Edits to a minibinder against a Streptomyces STAS domain-containing protein

The starting design is a minibinder of 77 residues: MLSPEEHISRFINLFRAAIELLSSPELTVEEKKELAEDTEEMIKEFLRYMRRKGYDVEEVKELLRAVRAAKRAIARQ

Its target is a STAS domain-containing protein from Streptomyces: MNISTFVVGYTAAIFPHGDIDHEALPALRAASDALPPDVRTVTWAMDQVPFMDTTALHLLHEQRTAARHRGRTLFVRGLRPQHHRLLTVAASVSPTMDFLALNRCR

Co-folded model of the target and the binder:
């Protein structure tokens, strides 16, 4: 999996390329862990992710928890219809899995 | 690293939980219709992924039949 990361000022954007599944998880964690400590806003741009499984739920849970501890704001954007379906079903099953709240419309 | 079987099992558990919600008295008929449509599409997308990876699809095909049966039951309400 290729992951592009961009940092401008206190803002970072992480662009995964490929499916978000269990095989991708270590690289996705590493991309987040490599961000400079002064980053205050992190956006995961999902435009180039063809498919997500429940690994995406695990990732977003971890990233939300880490962002809260570090005082960071976390967003996702570029969600495809398949991603929306996964996140919507997850939120229906468990309120703690409401990751659509992270969606950045603009 | 989870095995492919463990990974698939986690997604199947999400499907089963969603299908169980379709019988819940706490959802309106419209909420059930929306959840059932999303769940069916999610299962179809997962089947395409599983075929691309070469996984055995038989259990997930049973879940697809189950959500389709649930959609028919909702339509009668």
């Amino acid at each position: 999996m290729n992951i592009s990361t961009f940092v401008v000022g206190y803002t970072a954007a992480i662009f995964p390329h490929g499916d978000i599944d269990h095989e991708a998880l270590p690289a996705l964690r590493a991309a987040s862990d490599a961000l400079p400590p002064d980053v205050r806003t992190v956006t995961w741009a999902m435009d180039q992710v063809p498919f997500m499984d429940t690994t995406a739920l695990h990732l977003l849970h971890e990233q939300r928890t880490a962002a809260r501890h570090r005082g960071r704001t976390l967003f996702v954007r570029g969600l495809r219809p398949q991603h929306h379906r996964l996140l919507t079903v997850a939120a229906s099953v468990s309120p703690t899995m409401d990751f659509l709240a992270l969606n950045r419309c603009r | 690293m989870l095995s492919p079987e463990e990974h698939i099992s986690r997604f199947i558990n999400l499907f089963r939980a969603a299908i169980e919600l379709l019988s819940s008295p706490e959802l309106t008929v419209e909420e059930k219709k929306e959840l059932a449509e999303d769940t069916e599409e999610m299962i179809k997308e997962f089947l395409r992924y599983m075929r691309r990876k070469g996984y055995d699809v038989e259990e997930v095909k049973e879940l697809l039949r189950a959500v389709r049966a649930a959609k028919r039951a909702i339509a009668r309400q």

The binder rests on the target with two helices. On helix 1, binder H7 lies against target H22, as does the binder's N-terminal M1. Binder F11 sits among target F51, D53, T54 and L86, while binder L14, A17 and L21 cover a largely nonpolar patch around target V89 and V93. On helix 2, binder L35 and M42 join that patch, and binder D38, E41 and E45 gather around target R85. Binder F46 and Y49 meet target F51, and binder R52 and K53 form salt bridges with the acidic target residues D19, D21 and E23.

All structures and outcomes here are computed, and only experiments could confirm them. Each trial is made from the working design, the best so far, and is compared with it.

Trial 1. The edit is F to Y at position 46, on helix 2, where phenylalanine rests against target F51. The variant outperforms the start by a wide margin in silico and becomes the working design. Tyrosine keeps the F51 contact, and binder R10 now lies against target H58 and hydrogen-bonds to it. The new hydroxyl has no evident target partner, so it may act indirectly, by adjusting how the helices sit.

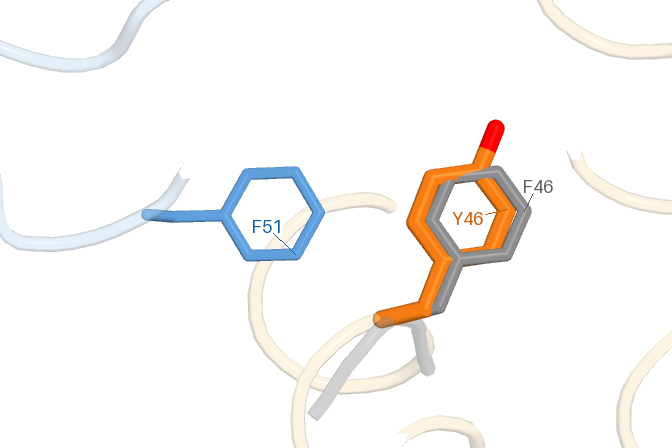
F to Y at binder position 46 beside target F51, with the old side chain in gray, the new one in orange and the target in blue. Here and below, any dashes link polar atoms that lie close in one sampled model; the text goes by what most predictions agree on, which may be fewer bonds.

Trial 2. Two edits come together: F to Y at position 11 and R to N at position 52. Binder F11 touches target F51, D53, T54 and L86, and binder R52 pairs with target D19. The predicted loss is large, and neither edit is kept. The variant has no reliable placement on the target. Burying a hydroxyl or giving up a salt bridge could each be costly, but their effects cannot be separated here.

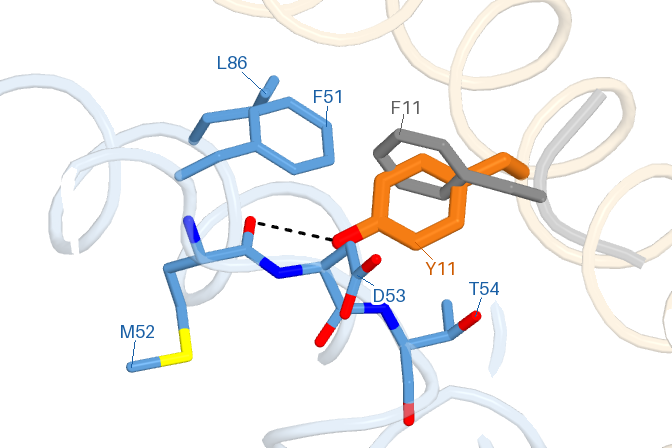
F to Y at binder position 11, with target F51, M52, D53, T54 and L86.

Trial 3. The edit is M to S at position 1, in the N-terminal loop, which in the working design makes no lasting contact with the target. The ranking is essentially unchanged, and methionine stays. Serine finds no steady partner either, which suggests that this end of the chain contributes little.

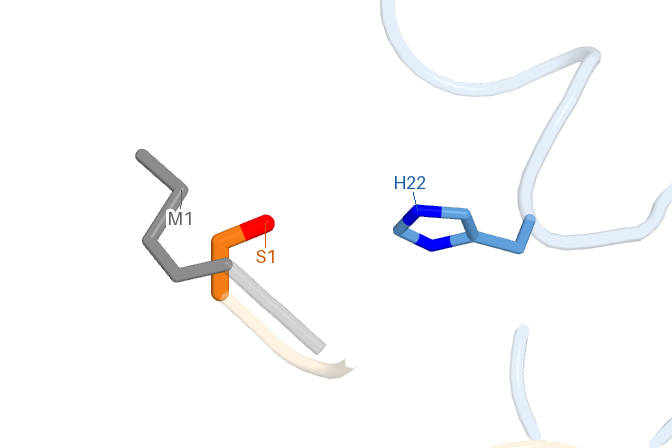
M to S at binder position 1, with target H22.

Trial 4. The edit is R to K at position 52, on helix 2, where arginine forms a salt bridge with target D19. The variant ranks about level with the working design, which keeps arginine. Lysine makes the same bridge, so a positive charge on a long, flexible side chain appears sufficient.

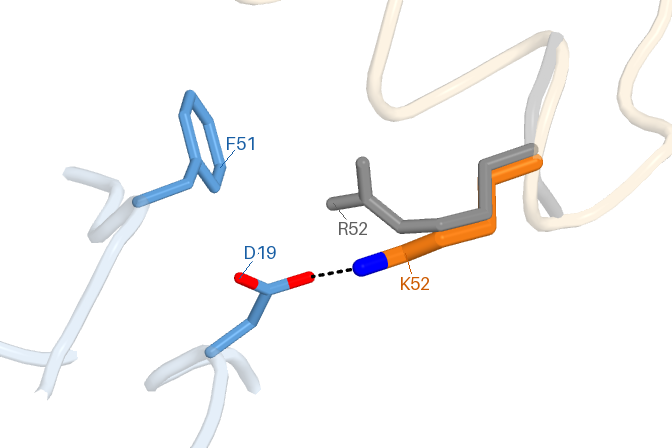
R to K at binder position 52, with target D19 and F51.

Trial 5. The edits are Y to E at position 49 and K to M at position 53, both on helix 2. The tyrosine touches target D19, D21 and F51 and hydrogen-bonds to D21, while the lysine forms salt bridges with target D21 and E23. The pair ranks far lower and is dropped. No dependable bound structure emerges. Adding a negative charge and removing a positive one beside an acidic patch probably causes repulsion, though the lost ring may also matter.

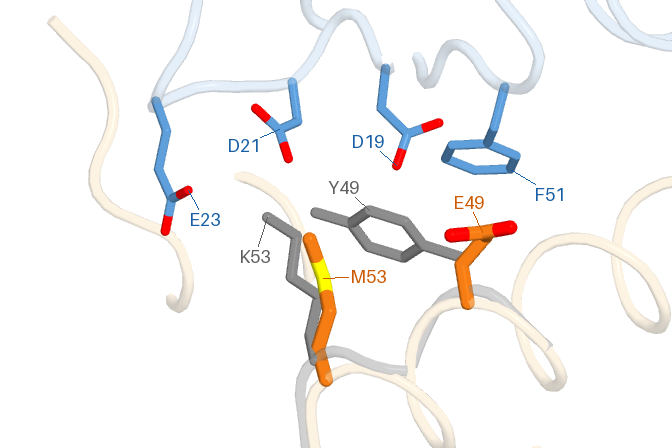
Y to E at binder position 49 and K to M at position 53, overlaid on the earlier design's pose, with target D19, D21, E23 and F51.

Trial 6. The edit is L to D at position 14, on helix 1, where leucine nestles against target V89 and V93. The variant underperforms badly in silico, so leucine remains. Its position on the target is uncertain. Two valines offer a carboxylate nothing in exchange for the water it must shed, which is the likely difficulty.

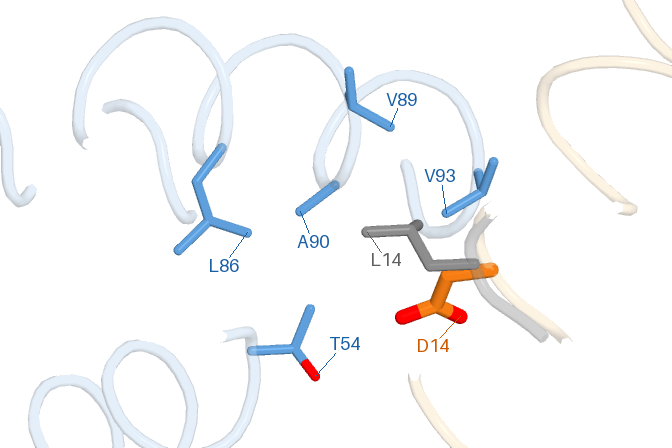
L to D at binder position 14, with target T54, L86, V89, A90 and V93.

Trial 7. The edit is H to Q at position 7, on helix 1, where histidine leans on target H22 and hydrogen-bonds to target T55. The result is a predicted loss, and histidine stays. Glutamine hydrogen-bonds to target H22, including its backbone, and to target D53, which it also lies against. The T55 bond disappears, as does the contact of binder Y49 with target D19. The new bonds may favor a slightly different seating that suits the rest of the interface less well.

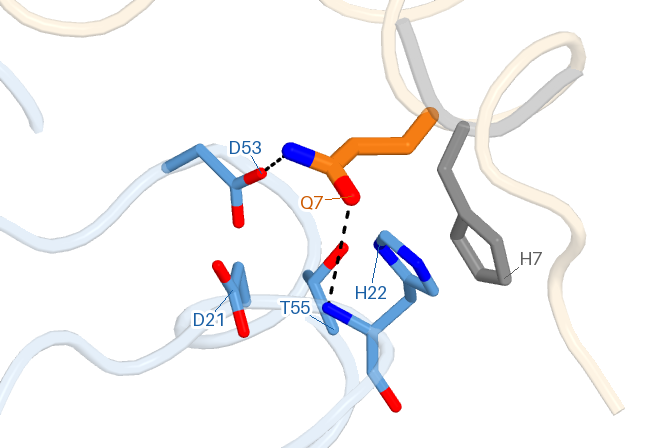
H to Q at binder position 7, with target D21, H22, D53 and T55.

Trial 8. The edit is D to Q at position 38, on helix 2, where aspartate lies against target R85. Neither a gain nor a loss is predicted, and the edit is not carried forward. Glutamine also touches R85, so the contact does not seem to depend on a negative charge.

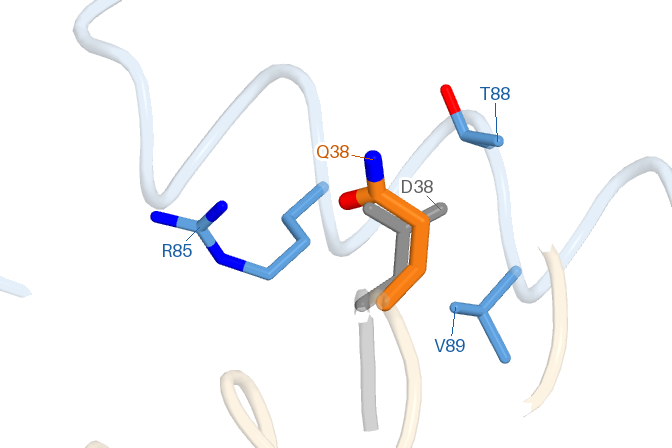
D to Q at binder position 38, with target R85, T88 and V89.

Trial 9. The edit is L to M at position 35, on helix 2, where leucine meets target V89. This variant ranks lower and is set aside. Methionine touches target S92 instead of V89, and binder R10 no longer lies against target H58. Although both side chains are hydrophobic, branched leucine probably fits the valine better than the longer, more flexible methionine.

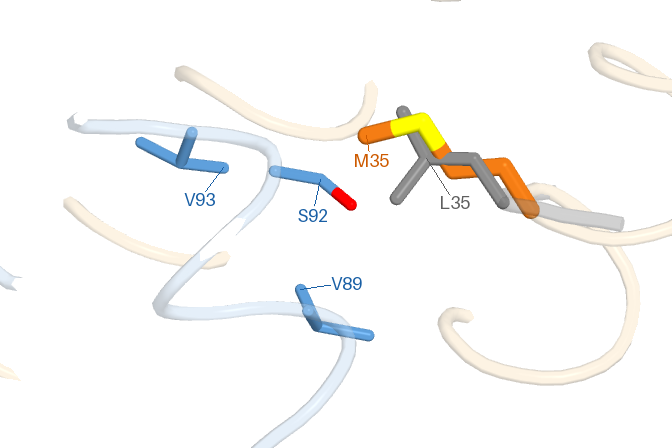
L to M at binder position 35, with target V89, S92 and V93.

Trial 10. The edit is Y to V at position 49, where tyrosine spans target D19, D21 and F51 and hydrogen-bonds to D21. A large predicted loss follows, and tyrosine is retained. The variant cannot be placed with confidence. Valine lacks both the ring and the hydroxyl, which suggests that losing tyrosine is costly even without the charge changes of trial 5.

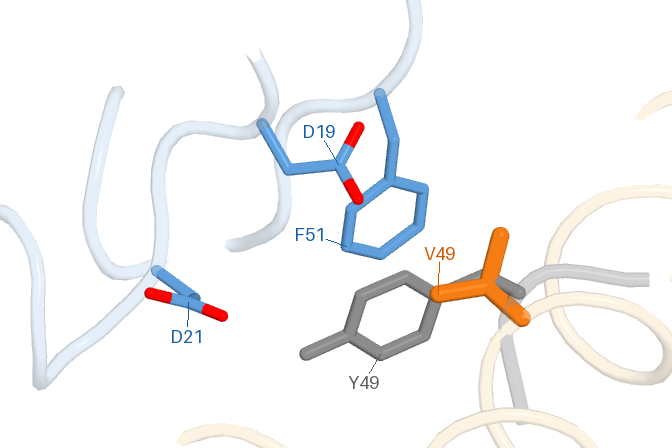
Y to V at binder position 49, with target D19, D21 and F51.

Trial 11. The edit is E to R at position 37, a helix 2 site with no persistent target contact. The two designs perform alike in silico, and glutamate stays. Arginine does not engage the target either, which is presumably why reversing the charge matters so little.

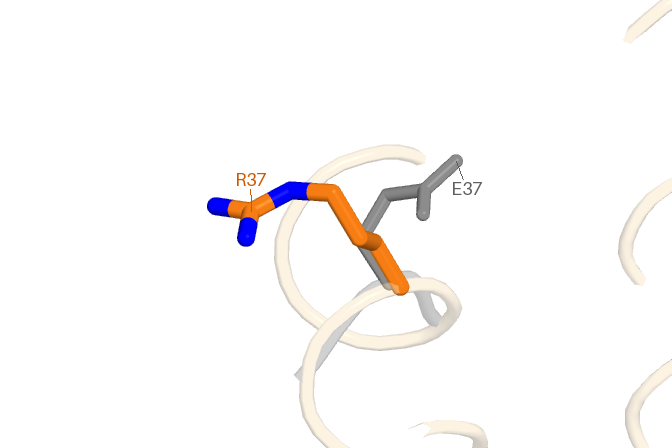
E to R at binder position 37, with no target residue near enough to be drawn.

Trial 12. The edits are H to Y at position 7 and Y to V at position 46. Binder H7 touches target H22 and hydrogen-bonds to target T55, while binder Y46 rests on target F51. The variant ranks far below the working design, and both edits are discarded. No trustworthy pose is obtained. Tyrosine may crowd position 7, or valine may fall short of F51 and suit the helix poorly, but neither edit is tested alone.

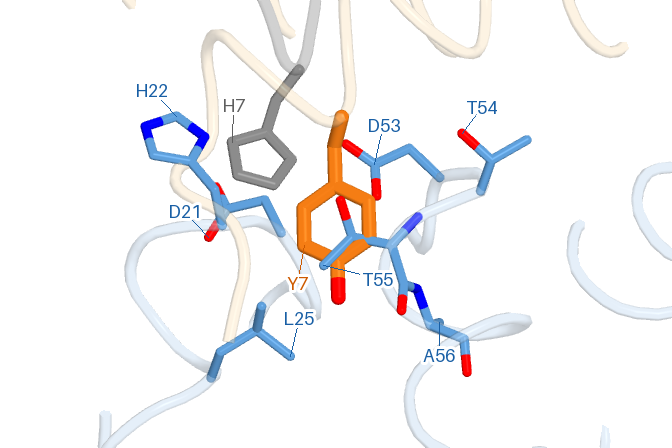
H to Y at binder position 7, overlaid on the earlier design's pose, with target residues including H22, D53, T54 and T55.

Trial 13. The edit is F to M at position 11, on helix 1, where the ring contacts target F51, D53, T54 and L86. The variant ranks higher and becomes the working design. Methionine keeps only the contacts with target D53 and T54, and binder R10 lets go of target H58. These contacts do not explain the gain. One possibility is that a flexible side chain fits this site with less strain than a rigid ring.

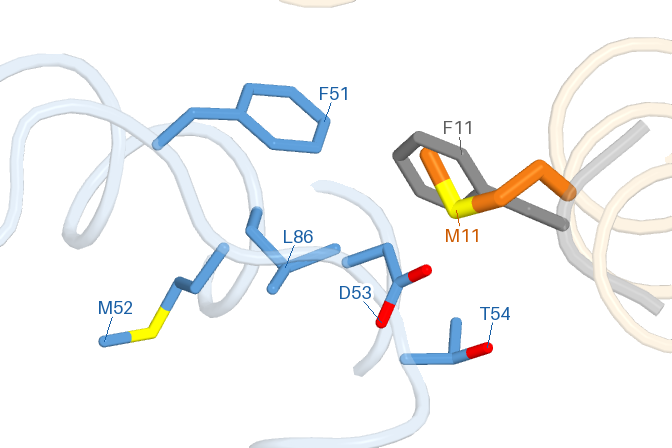
F to M at binder position 11, with target F51, M52, D53, T54 and L86.

Trial 14. The edit is D to H at position 38, where aspartate still touches target R85. In silico the variant underperforms heavily, and it is not kept. Histidine touches R85 too, so the contacts leave the loss unexplained. Since neutral glutamine is tolerated here, the ring's shape or chemistry is a likelier cause than the missing charge.

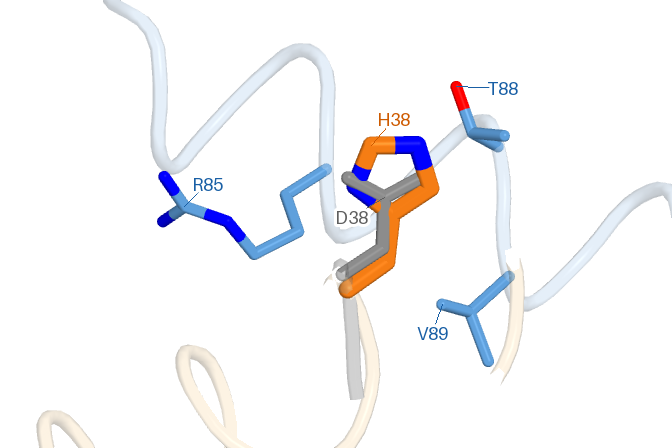
D to H at binder position 38, with target R85, T88 and V89.

Trial 15. The edit is H to T at position 7, where histidine at this stage simply rests against target H22. The ranking hardly moves, and histidine remains. Threonine only grazes target H22, D53 and T55. Close contact here seems dispensable in this working design, and a small side chain may avoid the rearrangement seen with glutamine.

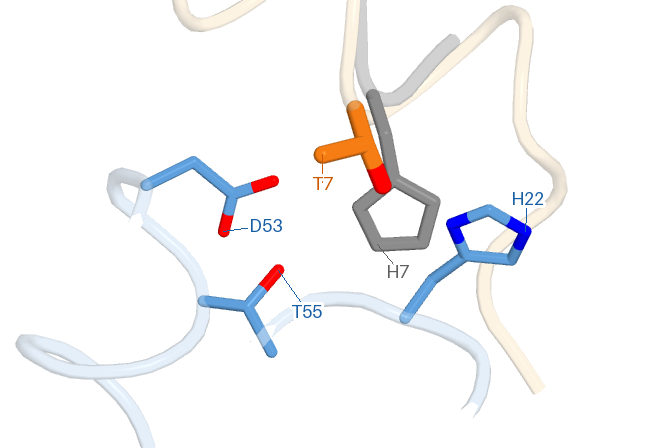
H to T at binder position 7, with target H22, D53 and T55.

Trial 16. The edits are D to P at position 38 and M to L at position 42, both on helix 2. The aspartate touches target R85, and the methionine touches target R85, L86 and V89. Together they give a predicted gain, and both enter the working design. Each new residue keeps the old partners, while binder R10 returns to target H58 and binder L35 reaches target S92. Leucine may fit more snugly, or proline, which usually disturbs a helix, may reshape this one usefully. Neither can be credited alone.

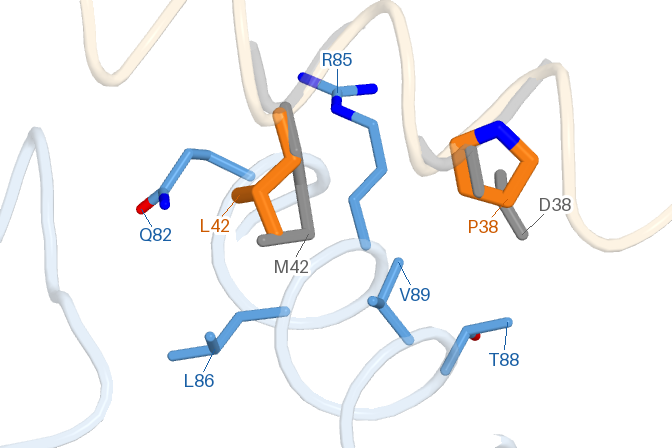
M to L at binder position 42 and D to P at position 38, with target Q82, R85, L86, T88 and V89.

Trial 17. The edit is L to N at position 42, where leucine sits against target R85, L86 and V89. The variant ranks much lower, so leucine stays. Asparagine still touches R85 and L86 and adds a hydrogen bond to the R85 backbone, but it loses V89. That bond probably cannot repay the cost of placing a polar amide in a site that suits methionine and leucine.

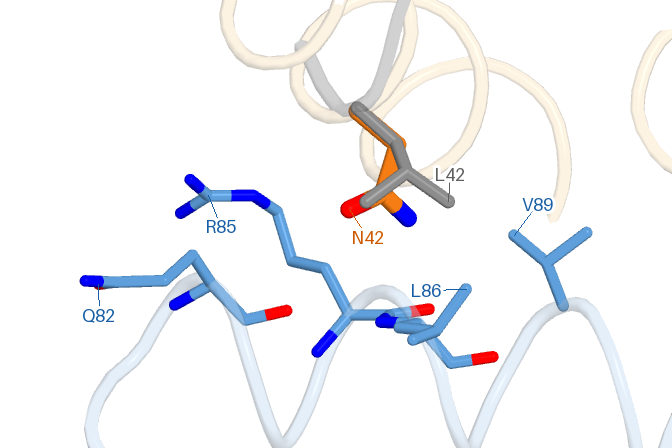
L to N at binder position 42, with target Q82, R85, L86 and V89.

Trial 18. The edit is E to W at position 45, on helix 2, where glutamate touches target F51 and Q82 and forms a salt bridge with target R85. The prediction is a steep loss, and glutamate is kept. Tryptophan contacts only Q82. Binder H7 also loses its hydrogen bond to target T55, and binder R10 leaves target H58. The missing salt bridge is a likely cause, and the bulky ring may also displace the binder.

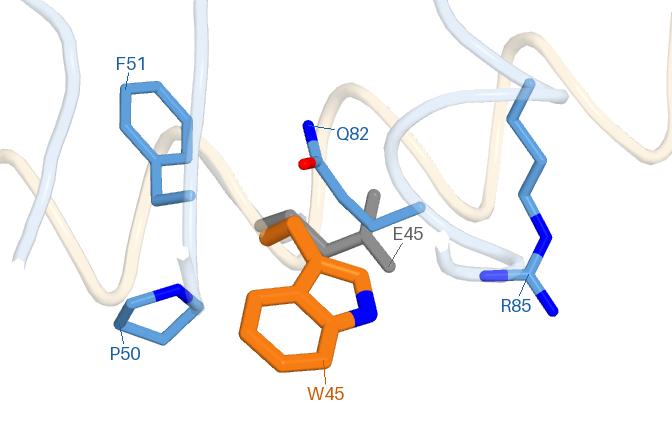
E to W at binder position 45, with target P50, F51, Q82 and R85.

Trial 19. The edits are P to I at position 4 and A to V at position 18, both on helix 1. The proline lies against target H22, and the alanine just brushes target V89 and V93. The variant roughly ties with the working design, and neither edit is adopted. Isoleucine keeps the H22 contact and valine settles against V89 and V93, but binder L21 loses target V93 and binder L35 loses target V89. The added bulk seems to redistribute the packing without improving it.

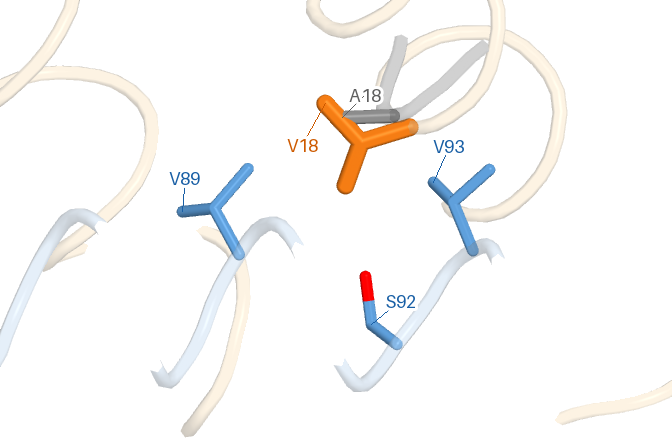
A to V at binder position 18, with target V89, S92 and V93.

The best design overall is the one from trial 16: MLSPEEHISRMINLFRAAIELLSSPELTVEEKKELAEPTEELIKEYLRYMRRKGYDVEEVKELLRAVRAAKRAIARQ

It carries F to M at position 11, D to P at position 38, M to L at position 42 and F to Y at position 46. It ranks far higher than the start, and its interface is predicted with confidence.

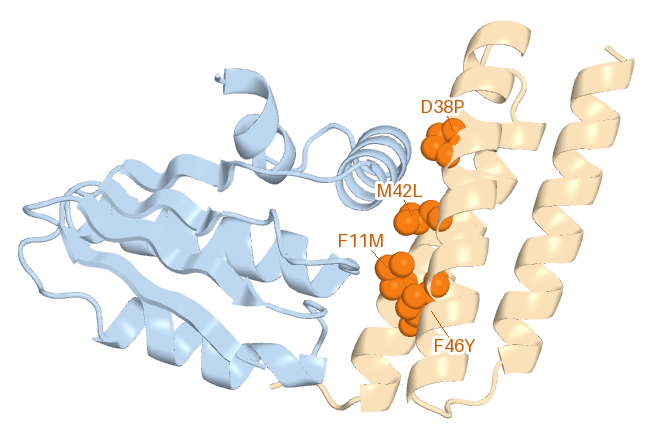
The whole final complex, with the target in pale blue, the binder in pale orange and the side chains that differ from the start as orange spheres.

For this target, the predictions favor a hydrophobic contact surface flanked by matched charges. The patch formed by target L86, V89 and V93 is covered by binder leucines at positions 14, 21, 35 and 42. Aspartate at 14 and asparagine at 42 are strongly disfavored, and even methionine at 35 ranks lower. Against target D53 and T54, methionine is preferred to phenylalanine at binder position 11. Around target F51, the predictions favor tyrosines at binder positions 46 and 49, the latter also hydrogen-bonding to target D21.

The favored designs face target D19, D21 and E23 with positive side chains at binder positions 52 and 53, and either arginine or lysine serves at 52. They pair target R85 with glutamate at binder position 45. Tryptophan at 45, histidine at 38, valine at 49 and glutamine at 7 are best avoided, whereas binder positions 1 and 37 tolerate the edits tried. An extra hydrogen bond or contact does not by itself bring a predicted gain, so each edit is best judged by its effect on the whole interface.